Biochemist: The target is FAD assembly factor SdhE from Pseudomonadota: MTALIAEEDISRIRWHCRRGMLELDMVLARFLEEHIDRLATPQWQEFERLVALEDQVLWQRITATAVTDSTVERLLRGCIVS

The starting antibody Fv, numbered sequentially along each chain, is: VH: QVQLQESGPGLVKPSETLSLTCTVSGFSVSTYHMHWVRQAPGKGLEWLGVIFVDGETQYNTPFTSRLTISVDTSKNQFSLKLSSVTAADTAVYYCARDESRILQHWGQGTLVTVSS VL: EIVLTQSPDFQSVTPKEKVTITCRASQSVSDDLHWYQQKPDQSPKLLIKHASTLMSGIPSRFSGSGSGTDFTLTINSLEAEDAATYYCQQDWRPPITFGQGTKLEIK

Modelled complex:
Amino acid sequence: MTALIAEEDISRIRWHCRRGMLELDMVLARFLEEHIDRLATPQWQEFERLVALEDQVLWQRITATAVTDSTVERLLRGCIVS
Amino acid sequence: QVQLQESGPGLVKPSETLSLTCTVSGFSVSTYHMHWVRQAPGKGLEWLGVIFVDGETQYNTPFTSRLTISVDTSKNQFSLKLSSVTAADTAVYYCARDESRILQHWGQGTLVTVSS
Amino acid sequence: EIVLTQSPDFQSVTPKEKVTITCRASQSVSDDLHWYQQKPDQSPKLLIKHASTLMSGIPSRFSGSGSGTDFTLTINSLEAEDAATYYCQQDWRPPITFGQGTKLEIK
Repeated sequence: MTALIAEEDISRIRWHCRRGMLELDMVLARFLEEHIDRLATPQWQEFERLVALEDQVLWQRITATAVTDSTVERLLRGCIVS
Repeated sequence: QVQLQESGPGLVKPSETLSLTCTVSGFSVSTYHMHWVRQAPGKGLEWLGVIFVDGETQYNTPFTSRLTISVDTSKNQFSLKLSSVTAADTAVYYCARDESRILQHWGQGTLVTVSS
Repeated sequence: EIVLTQSPDFQSVTPKEKVTITCRASQSVSDDLHWYQQKPDQSPKLLIKHASTLMSGIPSRFSGSGSGTDFTLTINSLEAEDAATYYCQQDWRPPITFGQGTKLEIK
């Protein structure tokens, strides 16, 4: 029903993805490019929680090989270029 | 030591283009997001814009038609061009380095006066 | 755009006294609120990031608190060198905005 993400919220999220760590910035930018129009509200909320993490903590999460129940973490891991 | 230093002409005529360069040392300009901020005499701080490490830019709304921020990695510099200046553009201009969206390192500032 | 309103605009303060400066945001900025000190003819100096994290090399008499819309910078025992203008700044949403500043003078 309220699946649309306001442009102002999209702008803030893009802003929060610009951290100054090049590898992480590239993964986050790719995630937004590929998924921004497809995320439901719970997935946006989870993504916002993830981007609130420190750079090293977030990087460790998305480069980990351990199984995750997080749909957003799996999508982020798919944005890593090897 | 991280250092940033602004340079450029101190006087610019109305309607012309203000052009400034920030020369950095102690780090590569290509590895940090870089910002421009200005301060009119006796006034507060006003953010102008940023150039990201991937080369994209974002400008404060009033400046989108007049402002260009660019980087020259071979000289370890980034620059500002502000076209069609008026007296309202008289200010001290600062460059600043972004560290996880925190502006921790600033240049000394350079005053640009717009006058006929 | 998020407007930051500081209070007071100006305060004349006796050394050793406690000083409190407030910053109110027009909408929530979470903890993405930072404090700067600017002395005459100098560039801004970052004191506190993320509302309450004191930067390395900043005296412990400085502290910050708050989240959301209401933030406070405190100088617990003012020293003469603290005479300056203080700014809050948010980076929760572009554009980056600053408060109008609070000028502190020493009596």

Structural biologist: The structures and binding effects here are model predictions, so experiments might show something different.

Biochemist: What happens to binding if we go with heavy S100->Y?

Structural biologist: Predicted binding gets weaker. The serine, in CDR-H3, hydrogen-bonds to target D55 and, backbone to backbone, to target R19. Tyrosine rests against D55 but makes neither bond, perhaps because its ring needs too much room.

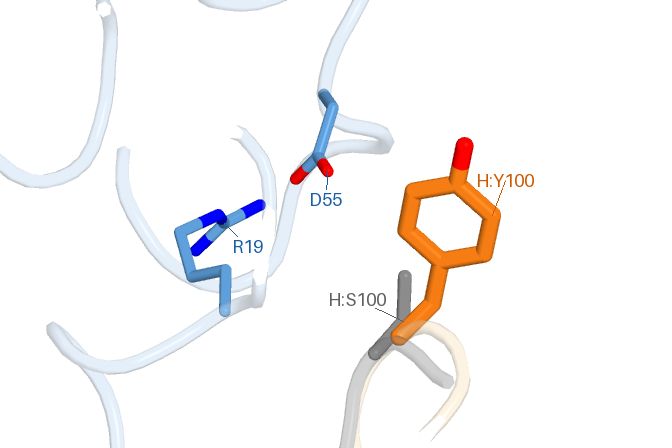
Heavy S100->Y beside target R19 and D55, with the old side chain gray, the new one orange and target residues blue. Here and below, any dashes link polar atoms that lie close in one sampled model; only those that persist from model to model count as bonds in the text.

Biochemist: Tell me whether heavy S100->D + light D32->A affects binding.

Structural biologist: It seems to: modelled binding weakens. No reliable pose emerges, so the new contacts are unknown. Light D32 only grazes target H16 in the parent, while an aspartate at heavy 100 might repel target D55.

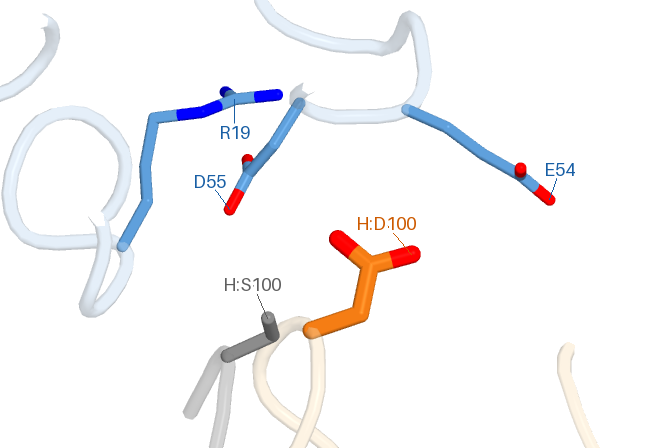
Heavy S100->D with target R19, E54 and D55.

Biochemist: How would binding shift with heavy T31->N + heavy V53->I?

Structural biologist: It is predicted to strengthen, and this variant becomes the parent. In CDR-H2, the longer isoleucine keeps valine's contact with target L22 and also reaches target G20. Heavy 31 skims G20 either way, so fuller packing at 53 is the likelier cause, though neither mutation is tested alone.

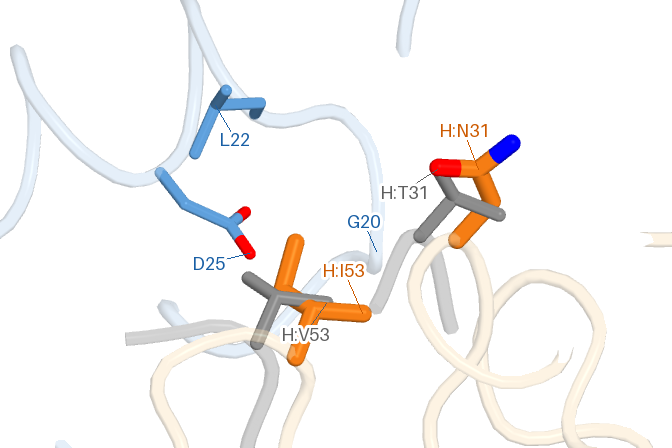
Heavy V53->I + heavy T31->N with target G20, L22 and D25.

Biochemist: What happens with heavy N31->I + light R93->L?

Structural biologist: Nothing really; predicted binding is roughly unchanged, and the parent stays. Leucine gives up arginine's salt bridges to target E8 and D9 and its bond to the E8 backbone, but still lies against target R12. Removing a positive charge beside R12 may offset those losses. Heavy 31 remains peripheral.

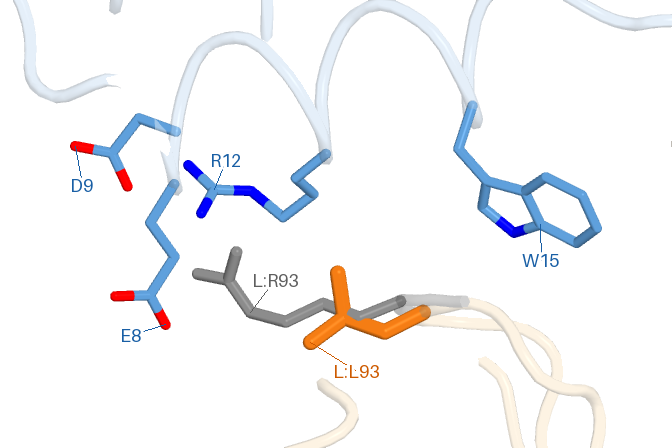
Light R93->L with target E8, D9, R12 and W15.

Biochemist: Does heavy F52->W + light W92->Q affect binding?

Structural biologist: It seems to: computed binding weakens. Heavy 52 still lies against target W15 and R18, and heavy W47 gains contact with W15, but heavy S100 loses its bond to target D55. Glutamine at light 92 adds a hydrogen bond to target H16 while surrendering the ring's packing against target R12 and H16.

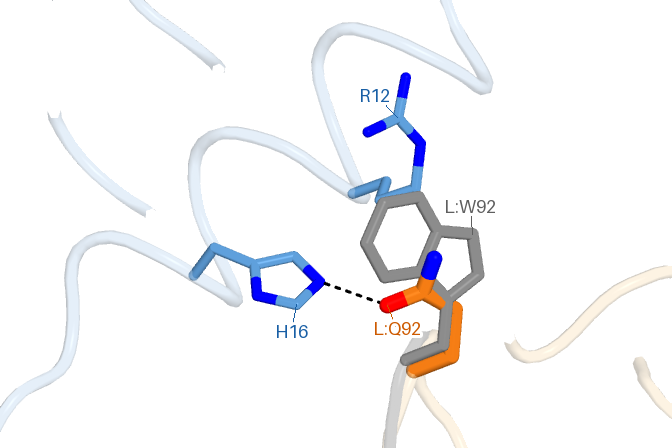
Light W92->Q with target R12 and H16.

Biochemist: How would binding shift with heavy N31->S + light W92->Q?

Structural biologist: It would likely weaken, by the prediction. Glutamine makes the same trade, and light R93 stops packing against target E8. Since heavy 31 hardly engages the target, I infer that an extra hydrogen bond cannot replace a broad aromatic face at light 92.

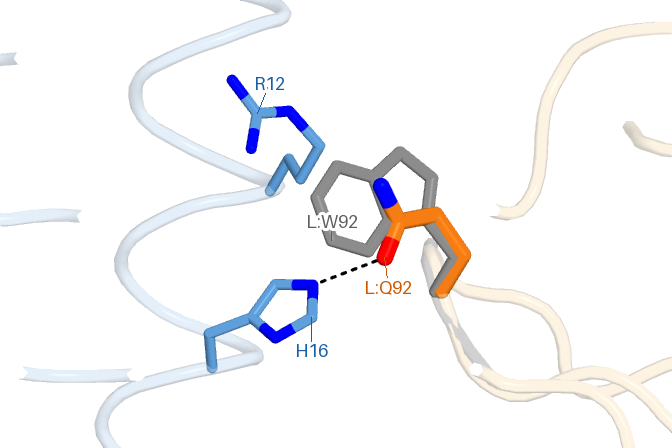
Light W92->Q beside target R12 and H16.

Biochemist: What if we go with heavy F52->Y + light W92->Y?

Structural biologist: Predicted binding gets weaker. Heavy 52 keeps target R18 but loses target W15. Light 92 keeps target R12 and its backbone bond to target H16, but no longer packs against that histidine. Either loss could matter.

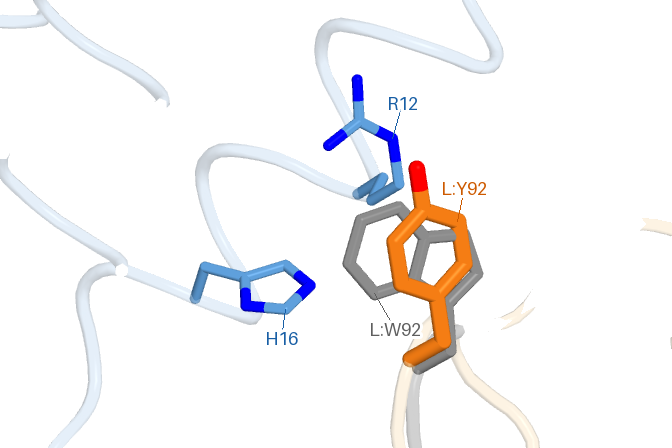
Light W92->Y with target R12 and H16.

Biochemist: Tell me whether heavy N31->L + heavy R101->N affects binding.

Structural biologist: It seems to: modelled binding weakens sharply. The CDR-H3 arginine lies along target W15 and H16, whereas the short asparagine only brushes target R18 and R19. Light W92 also loses its packing against H16, suggesting that the arginine supports neighbouring contacts. Heavy 31 stays marginal.

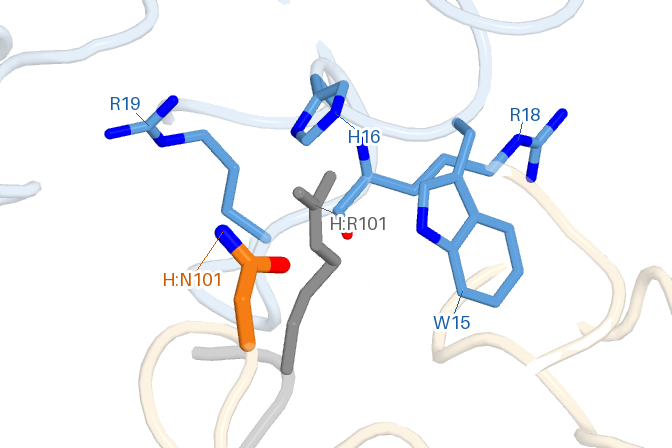
Heavy R101->N with target W15, H16, R18 and R19.

Biochemist: How would binding shift if the antibody took on heavy F52->P + heavy R101->K?

Structural biologist: It is expected to weaken greatly. Lysine keeps the charge, touches target W15 and bonds to the backbones of target W15 and R18, and light K49 gains a salt bridge to target E54. Yet neither the lysine nor light W92 packs against target H16, and proline loses W15. The new polar contacts apparently cannot repay the lost packing.

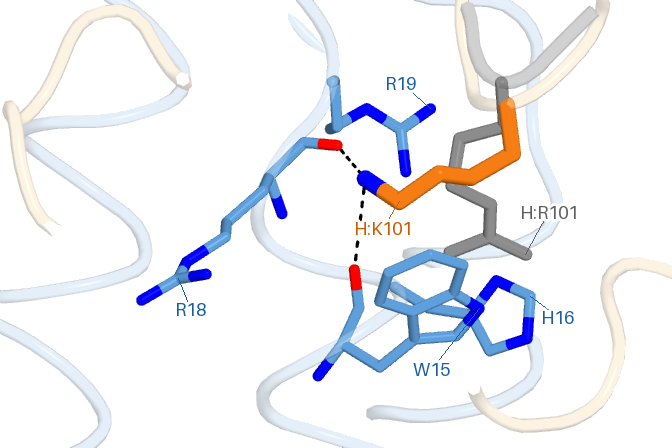
Heavy R101->K with target W15, H16, R18 and R19.

Biochemist: What happens with heavy I53->T + light R93->D?

Structural biologist: Computed binding gets weaker. The smaller, polar threonine lets go of target G20 and L22. Aspartate still touches target R12, but loses the salt bridges to target E8 and D9 and may repel them. Both mutations could contribute.

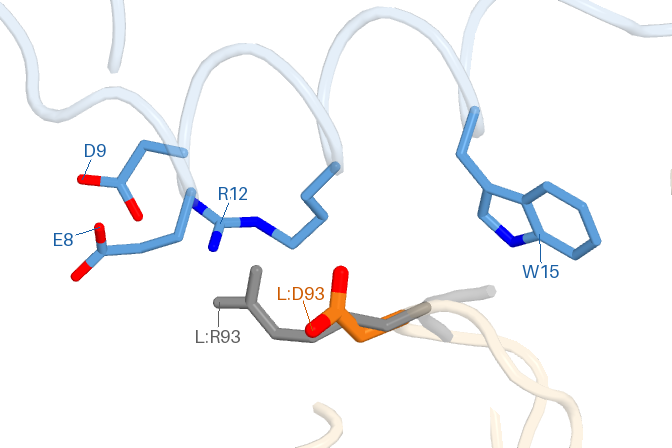
Light R93->D with target E8, D9, R12 and W15.

Biochemist: Does heavy N31->L + heavy R101->L affect binding?

Structural biologist: It seems to: predicted binding falls steeply. Heavy L31 only skims target G20. Heavy L101 still contacts target W15 and H16, but packing is lost between light W92 and H16, and between light R93 and target E8. Hydrophobic bulk alone seems a poor substitute for arginine's reach and flat, charged tip.

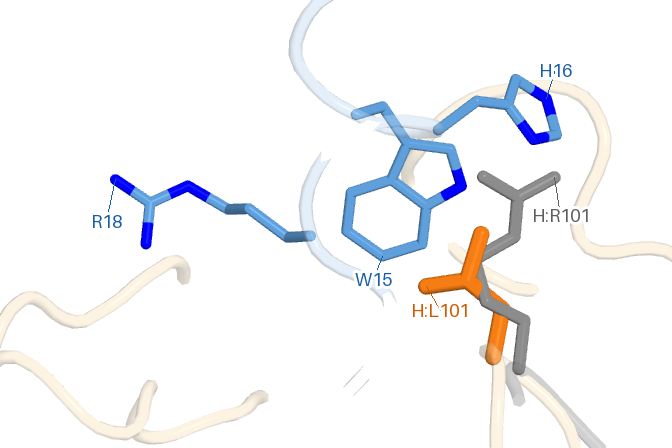
Heavy R101->L with target W15, H16 and R18.

Biochemist: How would binding shift with heavy F52->I + heavy R101->S?

Structural biologist: It is predicted to weaken greatly. The pose is too uncertain to read contacts from, though both replaced side chains rest against target W15 in the parent.

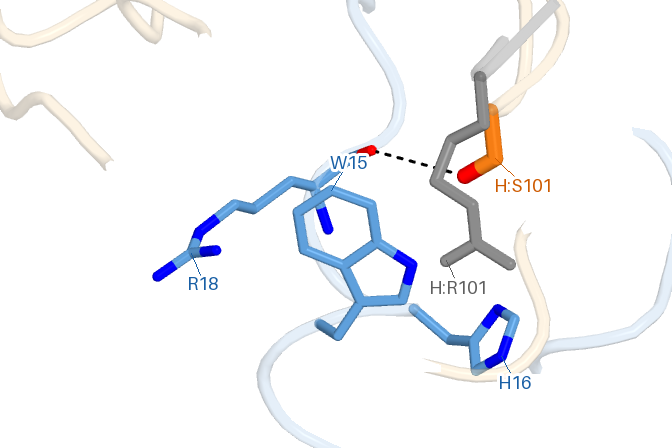
Heavy R101->S with target W15, H16 and R18.

Biochemist: What happens if we go with light M55->L?

Structural biologist: Nothing really; modelled binding is about the same, so the parent keeps methionine. Neither residue at this CDR-L2 position makes lasting contact with the target.

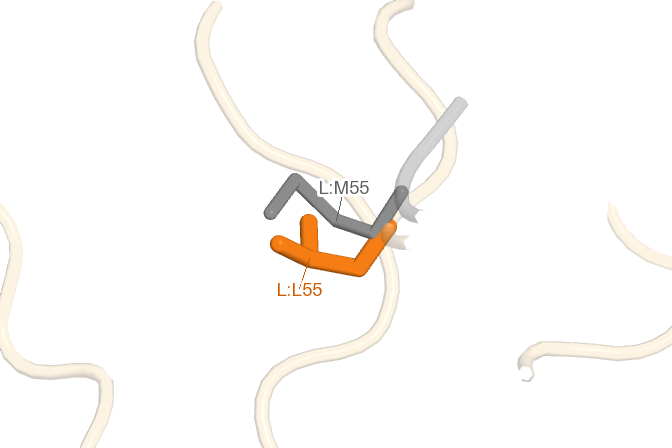
Light M55->L, with no target residue close enough to draw.

Biochemist: Tell me whether heavy Q58->W + heavy R101->I affects binding.

Structural biologist: It seems to: computed binding is far weaker. Both original residues touch target W15, but the variant has no dependable pose to explain the result. Every variant replacing heavy R101 fares much worse, which implicates the arginine, although each carries a second mutation.

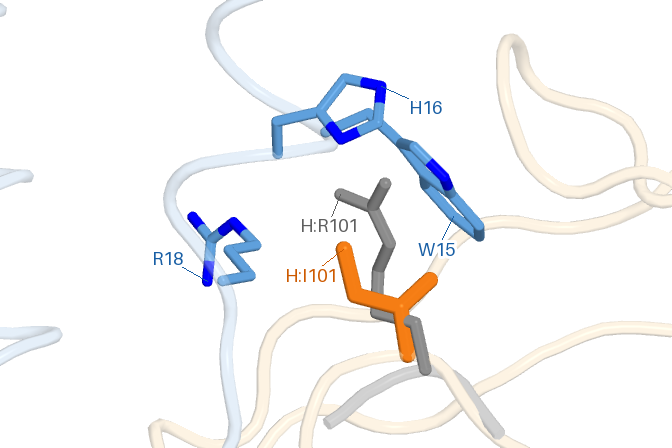
Heavy R101->I with target W15, H16 and R18.

Biochemist: How would binding shift with light W92->Y + light P94->L?

Structural biologist: It is expected to strengthen, and both CDR-L3 mutations enter the parent. Tyrosine keeps the packing against target R12 and H16 and the backbone bond to H16, and adds a hydrogen bond to R12. Leucine takes over proline's contact with target W15, while heavy Q58 and light I96 stop packing there, as does light R93 against target E8. The same tyrosine appears in a poorer variant alongside heavy F52->Y, so context seems to matter; perhaps replacing proline lets the loop settle differently.

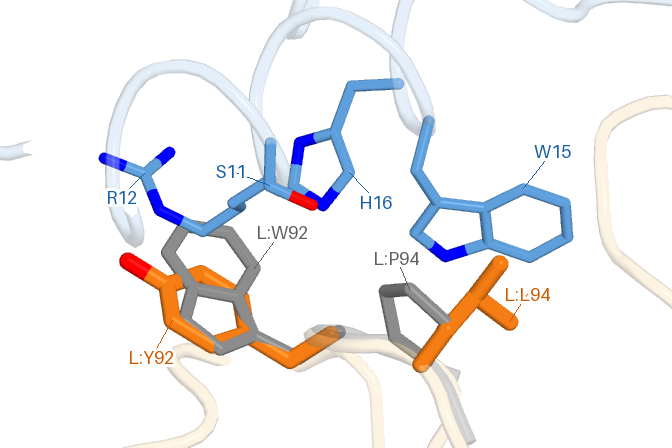
Light W92->Y + light P94->L with target S11, R12, W15 and H16.

Biochemist: What happens with light D91->N?

Structural biologist: Predicted binding improves, making this the parent. Light 91 keeps its backbone hydrogen bond to target W15, and heavy R101 gains one to the backbone of target H16. Removing a negative charge with little change in shape may free the arginine to engage the target.

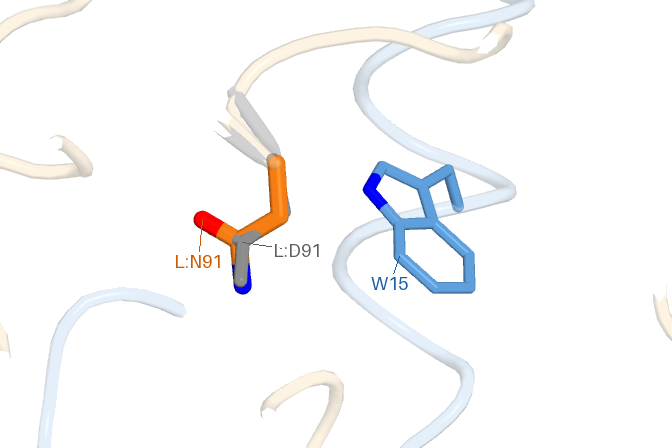
Light D91->N with target W15.

Biochemist: Does heavy H33->L + light I96->L affect binding?

Structural biologist: It seems to: modelled binding weakens sharply. The CDR-H1 histidine nestles against target R18 and G20 and hydrogen-bonds to target D25 and the G20 backbone. Leucine's side chain cannot form those bonds and only grazes the site. Light L96 packs against target W15, apparently without making up the difference.

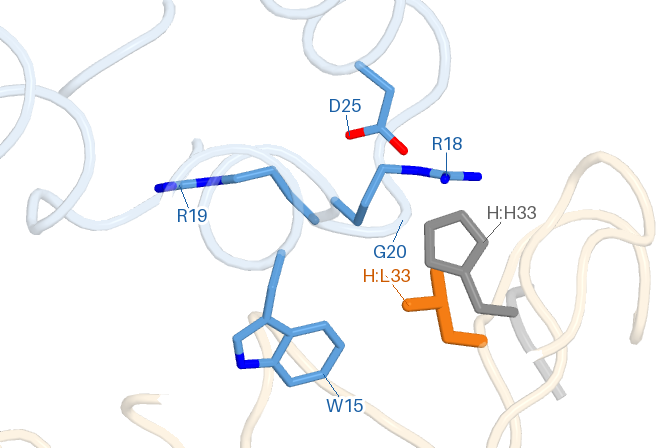
Heavy H33->L with target W15, R18, R19, G20 and D25.

Biochemist: Which design comes out best overall?

Structural biologist: The one carrying heavy T31->N + heavy V53->I + light D91->N + light W92->Y + light P94->L. It is predicted to bind far better than the starting antibody, with a confidently modelled interface: VH: QVQLQESGPGLVKPSETLSLTCTVSGFSVSNYHMHWVRQAPGKGLEWLGVIFIDGETQYNTPFTSRLTISVDTSKNQFSLKLSSVTAADTAVYYCARDESRILQHWGQGTLVTVSS VL: EIVLTQSPDFQSVTPKEKVTITCRASQSVSDDLHWYQQKPDQSPKLLIKHASTLMSGIPSRFSGSGSGTDFTLTINSLEAEDAATYYCQQNYRLPITFGQGTKLEIK

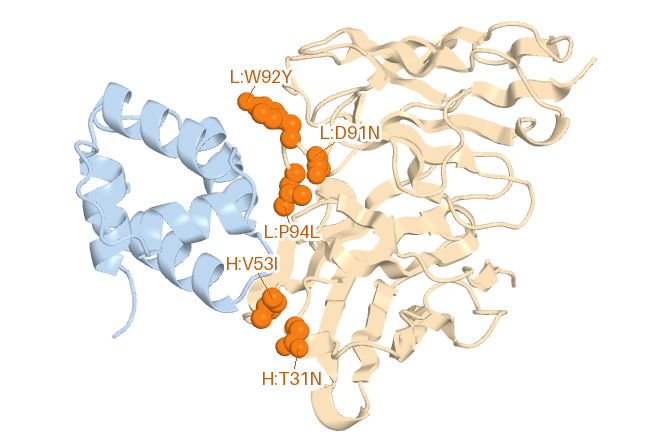
The whole final complex, with the target pale blue, the antibody pale orange and side chains that differ from the start as orange spheres.

Biochemist: So what does this target want from a binder?

Structural biologist: The predictions favor close packing around target R12, W15 and H16: arginine at heavy 101, phenylalanine at heavy 52 and an aromatic ring at light 92, best as tyrosine paired with light L94. Neutral asparagine is preferred to aspartate at light 91.

Around target R18 and G20, they favor the hydrogen-bonding histidine at heavy 33 and hydrophobic isoleucine at heavy 53. Heavy D54 supplies a salt bridge to R18, though no variant tests it, and a small serine at heavy 100 suits target D55. Heavy 31 and light 55 seem to matter little, and light 93 appears to tolerate leucine.

The mutations to avoid, judging mostly from paired changes, are replacing heavy R101 or H33, removing the ring at light 92, putting tyrosine at heavy 100, and placing acidic side chains near target E8, D9 or D55.